# Designing a nanobody against an anti-sigma factor antagonist

The target is an anti-sigma factor antagonist, or possibly one domain of it. Its binding site is largely helical and mixes hydrophobic side chains with polar and charged ones.

Target sequence: MSVNTQVSADGQKLTISIKGRFDFAKHQAFRDSFGQVDNQRLNAIVVDLKEVTYLDSSALGMLLLLRDHAGGDDSDVRLVNSSSDVRKILAISNFDKLFDIS

Starting nanobody: EVQLVESGGGLVQPGGSLTLSCAASGFTFGIILMAWYRQAPGKKRELVAGIYSGGDTFYMDSVKGRFTISRDNAKNSVYLQMNSLRAEDTAVYYCATFYDLSGLGSGPGVLRLWGQGTLVTVSS

Backbone model:
């Protein structure tokens, strides 16, 4: 599936993995990946961008909605494994000020 | 200085309708997403509906079919048409806008703005 979720064995970490184009076509699947999870039990949310080939402004908006769901300025959302091209887009938009990017 | 001003809230009977408006003063460019949130007393603020810069919309499940979000780019405004209102729709409604200001060379990059909120009360 182009958007996959995995919750750790202790229930405290949610990993959302995205394949291919990260654009509005994935909006519903992305919202479903975190919309039913009670973040009171989570202490980490990870978005794995390893297989993302492209992202646009809709994807940036989806990540911001996830951040708000996770607590806004108090959130701990990590974006991991981005390609150099995706990392440049994130850096241009100053997402490293809003997310932990590695 | 960019500001969001919500209007259109009020008291309405169950089954009634209201239109909320949110006007953004300032920029018409760099918008990623405009959204409505709501917060009932004692509850968490929740996302109600949104519209992306490309025109795509989304809604929370409980309001699908009853609420419609729309945008007027010329007026820098977003609207929430609320029909078939129910008591559980009672809340303060907040407009939020995400801007990408990185093209302006400003330090914040992405800016999220909230309005002050407009109260909607659904009561007989």
């Amino acid at each position: 599936m182009s958007v996959n979720t995995q919750v750790s064995a202790d229930g405290q970490k949610l990993t959302i993995s995205i394949k291919g184009r990260f654009d509005f076509a994935k909006h519903q699947a992305f919202r479903d990946s975190f919309g039913q999870v009670d973040n009171q039990r989570l202490n980490a949310i990870v978005v794995d961008l390893k297989e993302v080939t492209y992202l646009d402004s809709s994807a940036l908006g989806m990540l911001l909605l996830l951040r708000d769901h996770a607590g806004g300025d108090d959130s701990d959302v990590r974006l991991v494994n981005s390609s150099s091209d995706v990392r440049k887009i994130l850096a241009i938009s100053n997402f490293d000020k809003l997310f932990d990017i590695s | 200085e960019v500001q969001l001003v919500e209007s259109g809230g009020g008291l309405v009977q169950p089954g009634g309708s209201l239109t909320l408006s949110c006007a953004a003063s300032g920029f018409t460019f760099g918008i990623i997403l405009m959204a409505w949130y709501r917060q009932a007393p004692g509850k968490k603020r929740e996302l109600v509906a949104g519209i992306y810069s490309g025109g795509d919309t989304f809604y929370m499940d409980s309001v699908k079919g009853r609420f419609t979000i729309s945008r007027d780019n010329a007026k820098n405004s977003v609207y929430l048409q609320m029909n078939s209102l129910r008591a559980e729709d009672t809340a303060v409604y907040y407009c939020a806008t995400f801007y990408d200001l990185s093209g302006l060379g400003s330090g914040p990059g992405v800016l999220r703005l909230w309005g002050q909120g407009t109260l909607v009360t659904v009561s007989s």

All structures and binding outcomes here are computational estimates, and none has been measured. Residues are numbered sequentially along each chain, without an antibody numbering scheme. Each design mutates the incumbent, the best nanobody so far, and is compared with it.

## The three CDR loops

What happens when Ser106, in CDR3, changes to Gly?

Prediction: Binding is expected to stay about the same. Neither residue makes a lasting contact with the target, and the starting nanobody remains the incumbent.

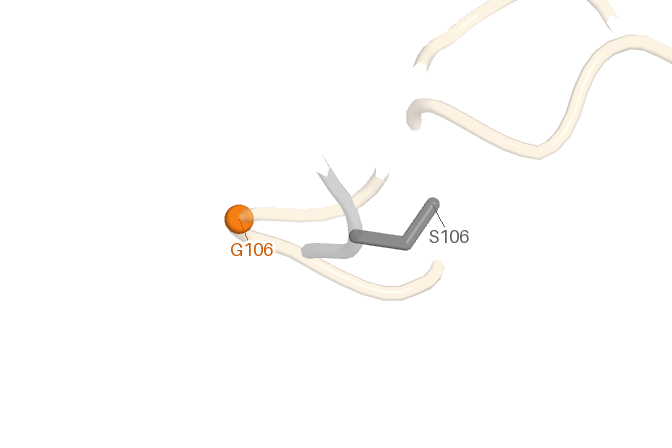
Ser106 to Gly, with the old side chain gray and the new orange; target residues, blue in these close-ups, are too distant to appear here. Here and below, any dashes link polar atoms that lie close in one sampled model; the text counts only contacts that most of the models share.

How does Tyr52 to Gln in CDR2 fare alongside Pro108 to Gln and Val110 to Leu in CDR3?

Prediction: The calculation strongly disfavors this design. In the incumbent, Tyr52 lies against target Phe24, His27, Ser58 and Gly61 and hydrogen-bonds to His27. Binder Val110 nestles among target Leu64, Ser93, Phe95 and Leu98, while binder Pro108 only grazes the surface. Disturbing either cluster could be costly, but the variant cannot be placed reliably on the target.

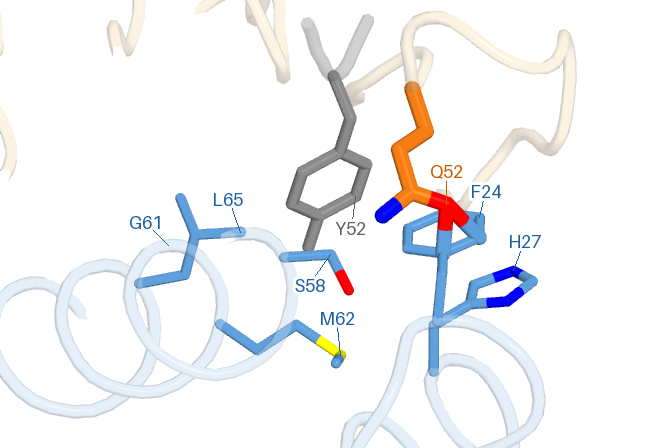
Tyr52 to Gln, with target residues including Phe24, His27, Ser58 and Gly61.

What about one mutation in each CDR: Ile32 to Gln, Phe58 to Leu and Pro108 to Tyr?

Prediction: This design is predicted to bind far worse. Of the three original residues, only Phe58 packs substantially, against target His27, Arg31 and Leu65. Losing its ring is a plausible cause, though there is no dependable model of the new complex.

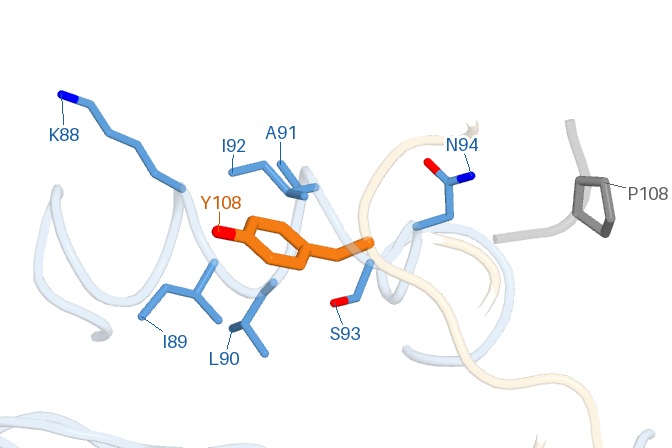
Pro108 to Tyr, overlaid on the incumbent's pose, near target residues Lys88 through Asn94.

Does Leu33 to Tyr in CDR1, with Ser102 to Asp in CDR3, help?

Prediction: The pair is expected to reduce affinity. Binder Leu33 rests on target Leu65, and binder Ser102 hydrogen-bonds to the backbone of target Ile92. Added bulk or charge might upset these contacts, but the variant's position is uncertain.

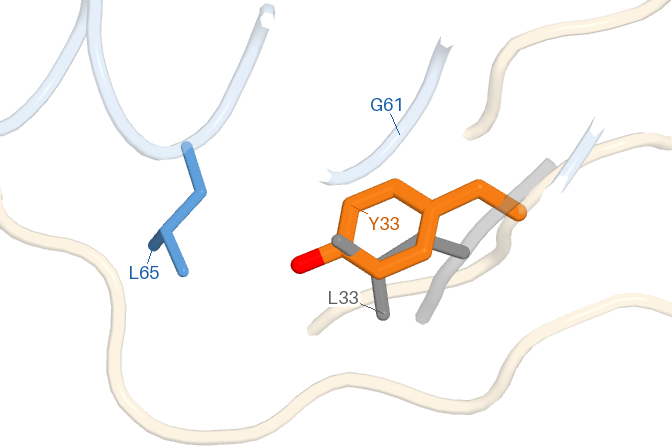
Leu33 to Tyr, beside target Gly61 and Leu65.

What does Phe98 to Tyr, in CDR3, do alone?

Prediction: It is predicted to strengthen binding, and this design becomes the incumbent. The ring still meets target Leu64 and now reaches target Asp68, with new hydrogen bonds to Asp68 and the Leu64 backbone. Framework Leu47 also gains contact with target Arg31. Tyrosine probably suits this spot because its ring covers a hydrophobic residue while its hydroxyl finds polar partners on the same helix.

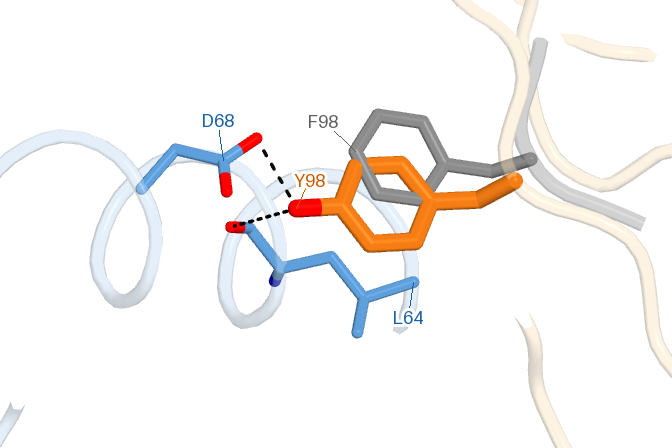
Phe98 to Tyr, beside target Leu64 and Asp68.

What follows from Tyr52 to Ser, together with Ser102 to Tyr and Gly109 to Glu in CDR3?

Prediction: The predicted effect is strongly negative. No trustworthy pose emerges, but serine is too small to cover the surface around target Phe24 and His27 as tyrosine does. Binder position 102 also gives up the serine that bonds to target Ile92, and 109 gains a charge near target Asn94, so the blame may be shared.

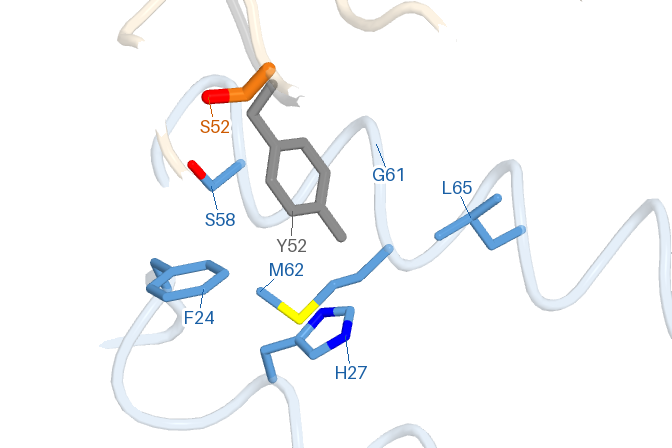
Tyr52 to Ser, overlaid on the incumbent's pose, with target residues including Phe24, His27 and Ser58.

How does Leu33 to Thr fare with Leu104 to Ile in CDR3?

Prediction: The calculation disfavors the pair. Binder Leu33 packs against target Gly61 and Leu65, which the shorter threonine only skims; position 104 has no stable contact either way. Binder Tyr52 packs more widely and binder Ser53 gains a hydrogen bond, but contacts with target Gln28, Arg31 and Ile92 disappear.

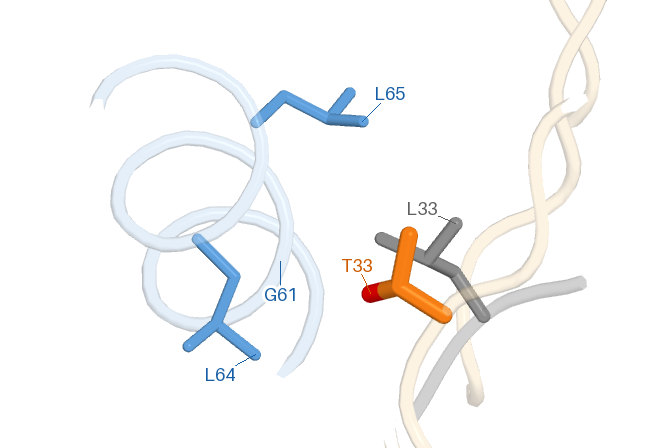
Leu33 to Thr, with target Gly61, Leu64 and Leu65.

## CDR2 and the middle of CDR3

What happens with Thr57 to Ile in CDR2, plus Ser106 to Gly and Gly107 to Pro in CDR3?

Prediction: The combination is expected to enhance affinity, and all three mutations carry forward. Binder position 57 still only brushes target Phe24, and Pro107 loses glycine's backbone hydrogen bond to target Lys97. Contacts with target Arg31 and Ile92 also go. However, binder Tyr52 extends onto target Met62 and Leu65, and binder Asp56 hydrogen-bonds to target Ser58. The benefit may be indirect, through loop shape, and no single mutation can claim it.

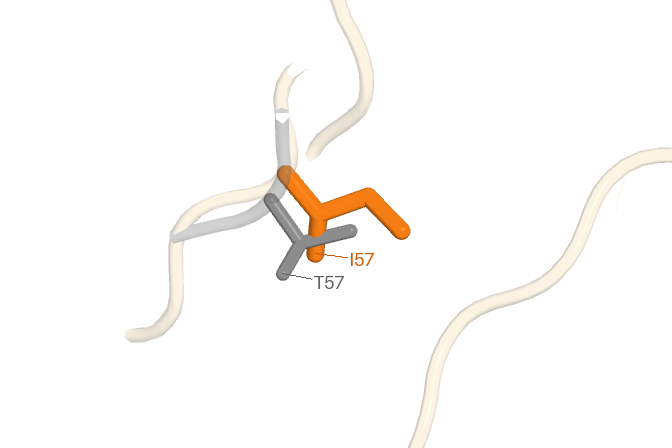
Thr57 to Ile, with no target residue near enough to draw.

What if Phe58 and Gly109 both change to Thr?

Prediction: Binding is predicted to weaken greatly. Binder Thr58 hydrogen-bonds to target His27 and Arg31 but lacks the ring's packing against target Phe24 and Leu65. Nearby, binder Tyr52 and Asp56 lose hydrogen bonds, while Thr109 stays peripheral. Together with the earlier leucine, this suggests that position 58 needs a broad aromatic surface, although neither mutation is tested alone.

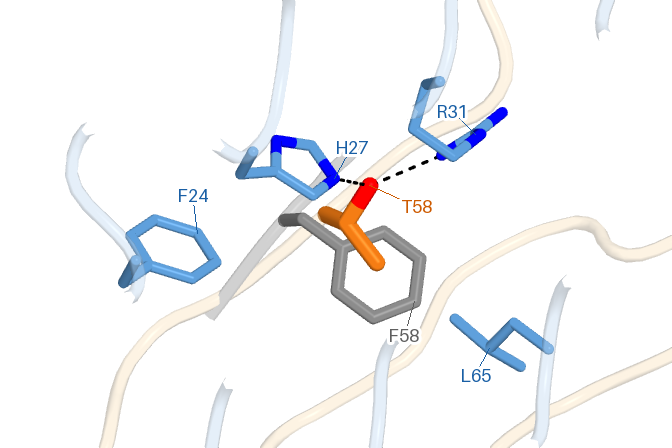
Phe58 to Thr, with target Phe24, His27, Arg31 and Leu65.

## CDR3 and the residues facing the Leu64 helix of the target

How does Tyr98 to Phe fare with Leu101 to Ile, both in CDR3?

Prediction: Affinity is expected to fall sharply. Phenylalanine still touches target Leu64 and Asp68 but cannot hydrogen-bond to Asp68, and binder Ile32 and Tyr52 lose some packing. Position 101 makes no persistent contact, so the missing hydroxyl is the likelier cause.

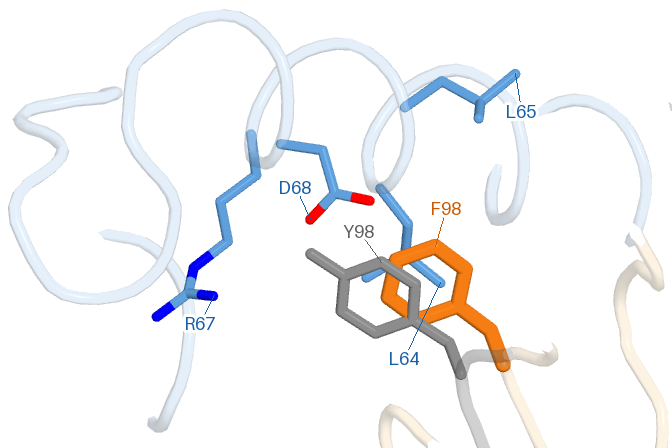
Tyr98 to Phe, with target Leu64, Leu65, Arg67 and Asp68.

What do Gly103 to Tyr, Leu104 to Ile and Leu111 to Ile do together in CDR3?

Prediction: The design is predicted to bind worse. None of these positions steadily engages the target before or after. The hydrogen bond from binder Asp56 to target Ser58 is lost, but the contacts do not explain why.

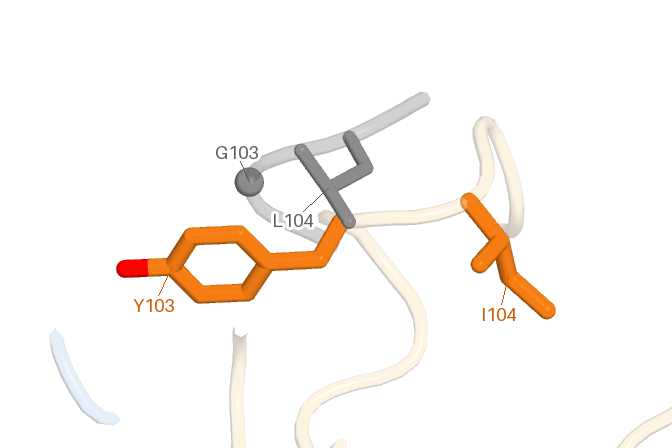
Gly103 to Tyr and Leu104 to Ile, with no target residue in range.

And Tyr98 to Phe with Gly105 to Leu, also in CDR3?

Prediction: The predicted effect is negative. Binder Phe98 sits against target Leu64 and Leu65 without the bond to Asp68, and binder Leu105 finds no lasting partner. This again points to the hydroxyl.

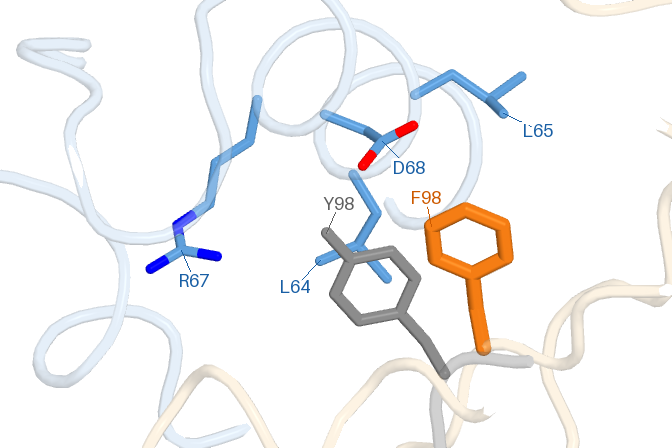
Tyr98 to Phe, near target Leu64, Leu65, Arg67 and Asp68.

Does Leu111 to Ile matter by itself?

Prediction: The calculation is essentially indifferent, so the incumbent stays. Neither side chain holds a target contact. The earlier triple mutant's loss therefore probably involves position 103 or 104.

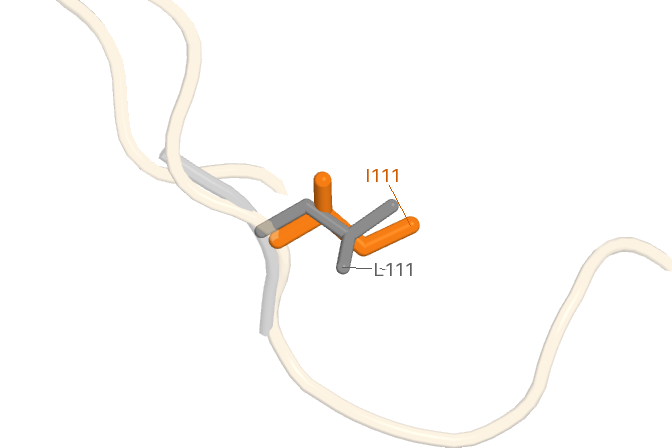
Leu111 to Ile, with no target residue close enough to show.

What about Tyr98 to Asp alone?

Prediction: It is predicted to weaken binding severely. The complex cannot be modelled with confidence, but aspartate removes the ring that covers target Leu64 and would put a negative charge near target Asp68, probably causing repulsion.

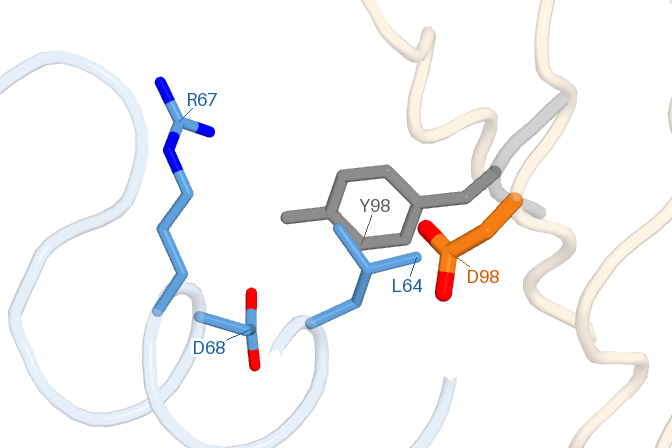
Tyr98 to Asp, with target Leu64, Arg67 and Asp68.

How does Tyr98 to Trp fare with Ser53 to Thr in CDR2?

Prediction: The pair is disfavored by the calculation. Tryptophan covers target Leu64, Leu65 and Asp68 but makes no hydrogen bond to Asp68, and binder Tyr52 loses some packing. Binder position 53 remains in only light contact with target Ser57. A larger ring apparently does not replace a well-placed hydroxyl.

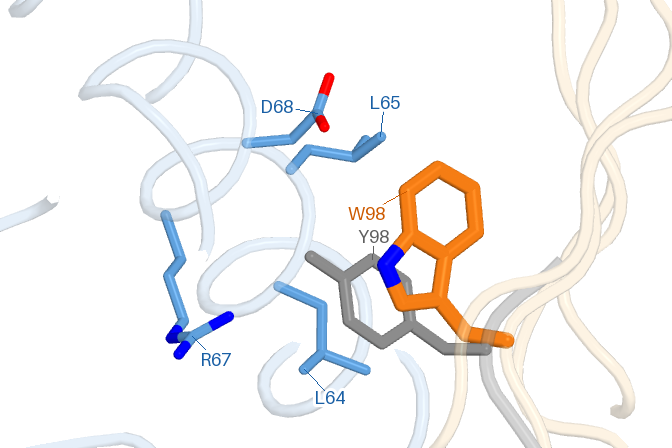
Tyr98 to Trp, with target Leu64, Leu65, Arg67 and Asp68.

What happens when Leu33 to Thr comes with Leu101 to Gly?

Prediction: This design is predicted to bind better and becomes the incumbent. Binder Thr33 keeps contact with target Gly61 but gives up Leu64 and Leu65, and framework Leu47 also leaves Leu65. Hydrogen bonds form from binder Ser53 to target Ser57 and from binder Tyr98 to the target's Leu64 backbone. Gly101, like the leucine before it, has no stable contact. Since Thr33 also appears in a disfavored design, the gain may depend on Gly101 or on the mutations adopted in between.

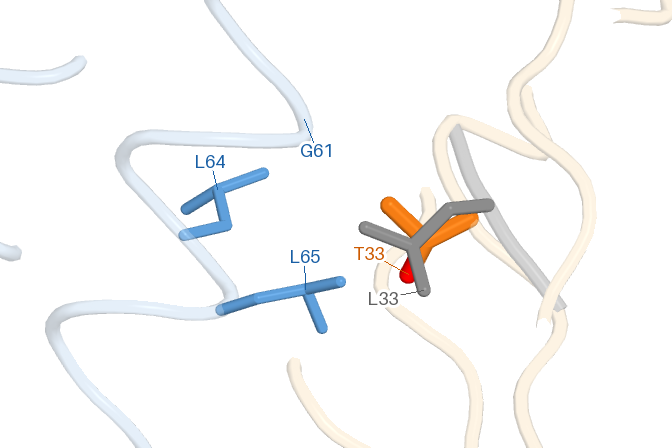
Leu33 to Thr, beside target Gly61, Leu64 and Leu65.

## The whole interface

The best design carries Leu33 to Thr, Thr57 to Ile, Phe98 to Tyr, Leu101 to Gly, Ser106 to Gly and Gly107 to Pro. It is predicted to bind far better than the start, with moderate confidence in the modelled interface.

Final nanobody: EVQLVESGGGLVQPGGSLTLSCAASGFTFGIITMAWYRQAPGKKRELVAGIYSGGDIFYMDSVKGRFTISRDNAKNSVYLQMNSLRAEDTAVYYCATYYDGSGLGGPPGVLRLWGQGTLVTVSS

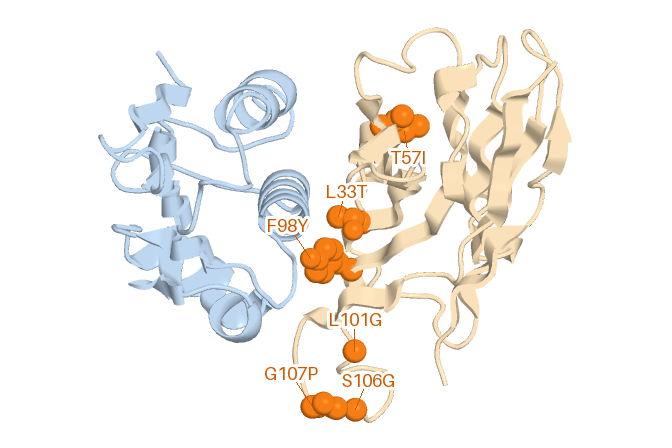
The final complex, with the target pale blue, the nanobody pale orange and side chains that differ from the start as orange spheres.

The predictions favor aromatic side chains that cover this target's hydrophobic patches, with hydrogen bonds alongside. The clearest case is binder Tyr98, which spans target Leu64 and Asp68. Binder Tyr52 and Phe58 appear to need their rings around target Phe24, His27 and Leu65, though that evidence comes from combined mutations.

The best model also keeps hydrophobic Val110 against target Leu64, Phe95 and Leu98, while target Asp68 takes a hydrogen bond from framework Tyr37 and a salt bridge from binder Arg112, two positions never varied. Binder position 33 can accept threonine in a suitable context, and loop positions with little direct contact may still matter. The predictions argue against shrinking the rings at binder positions 52 and 58, and against removing the hydroxyl or placing an acid at 98.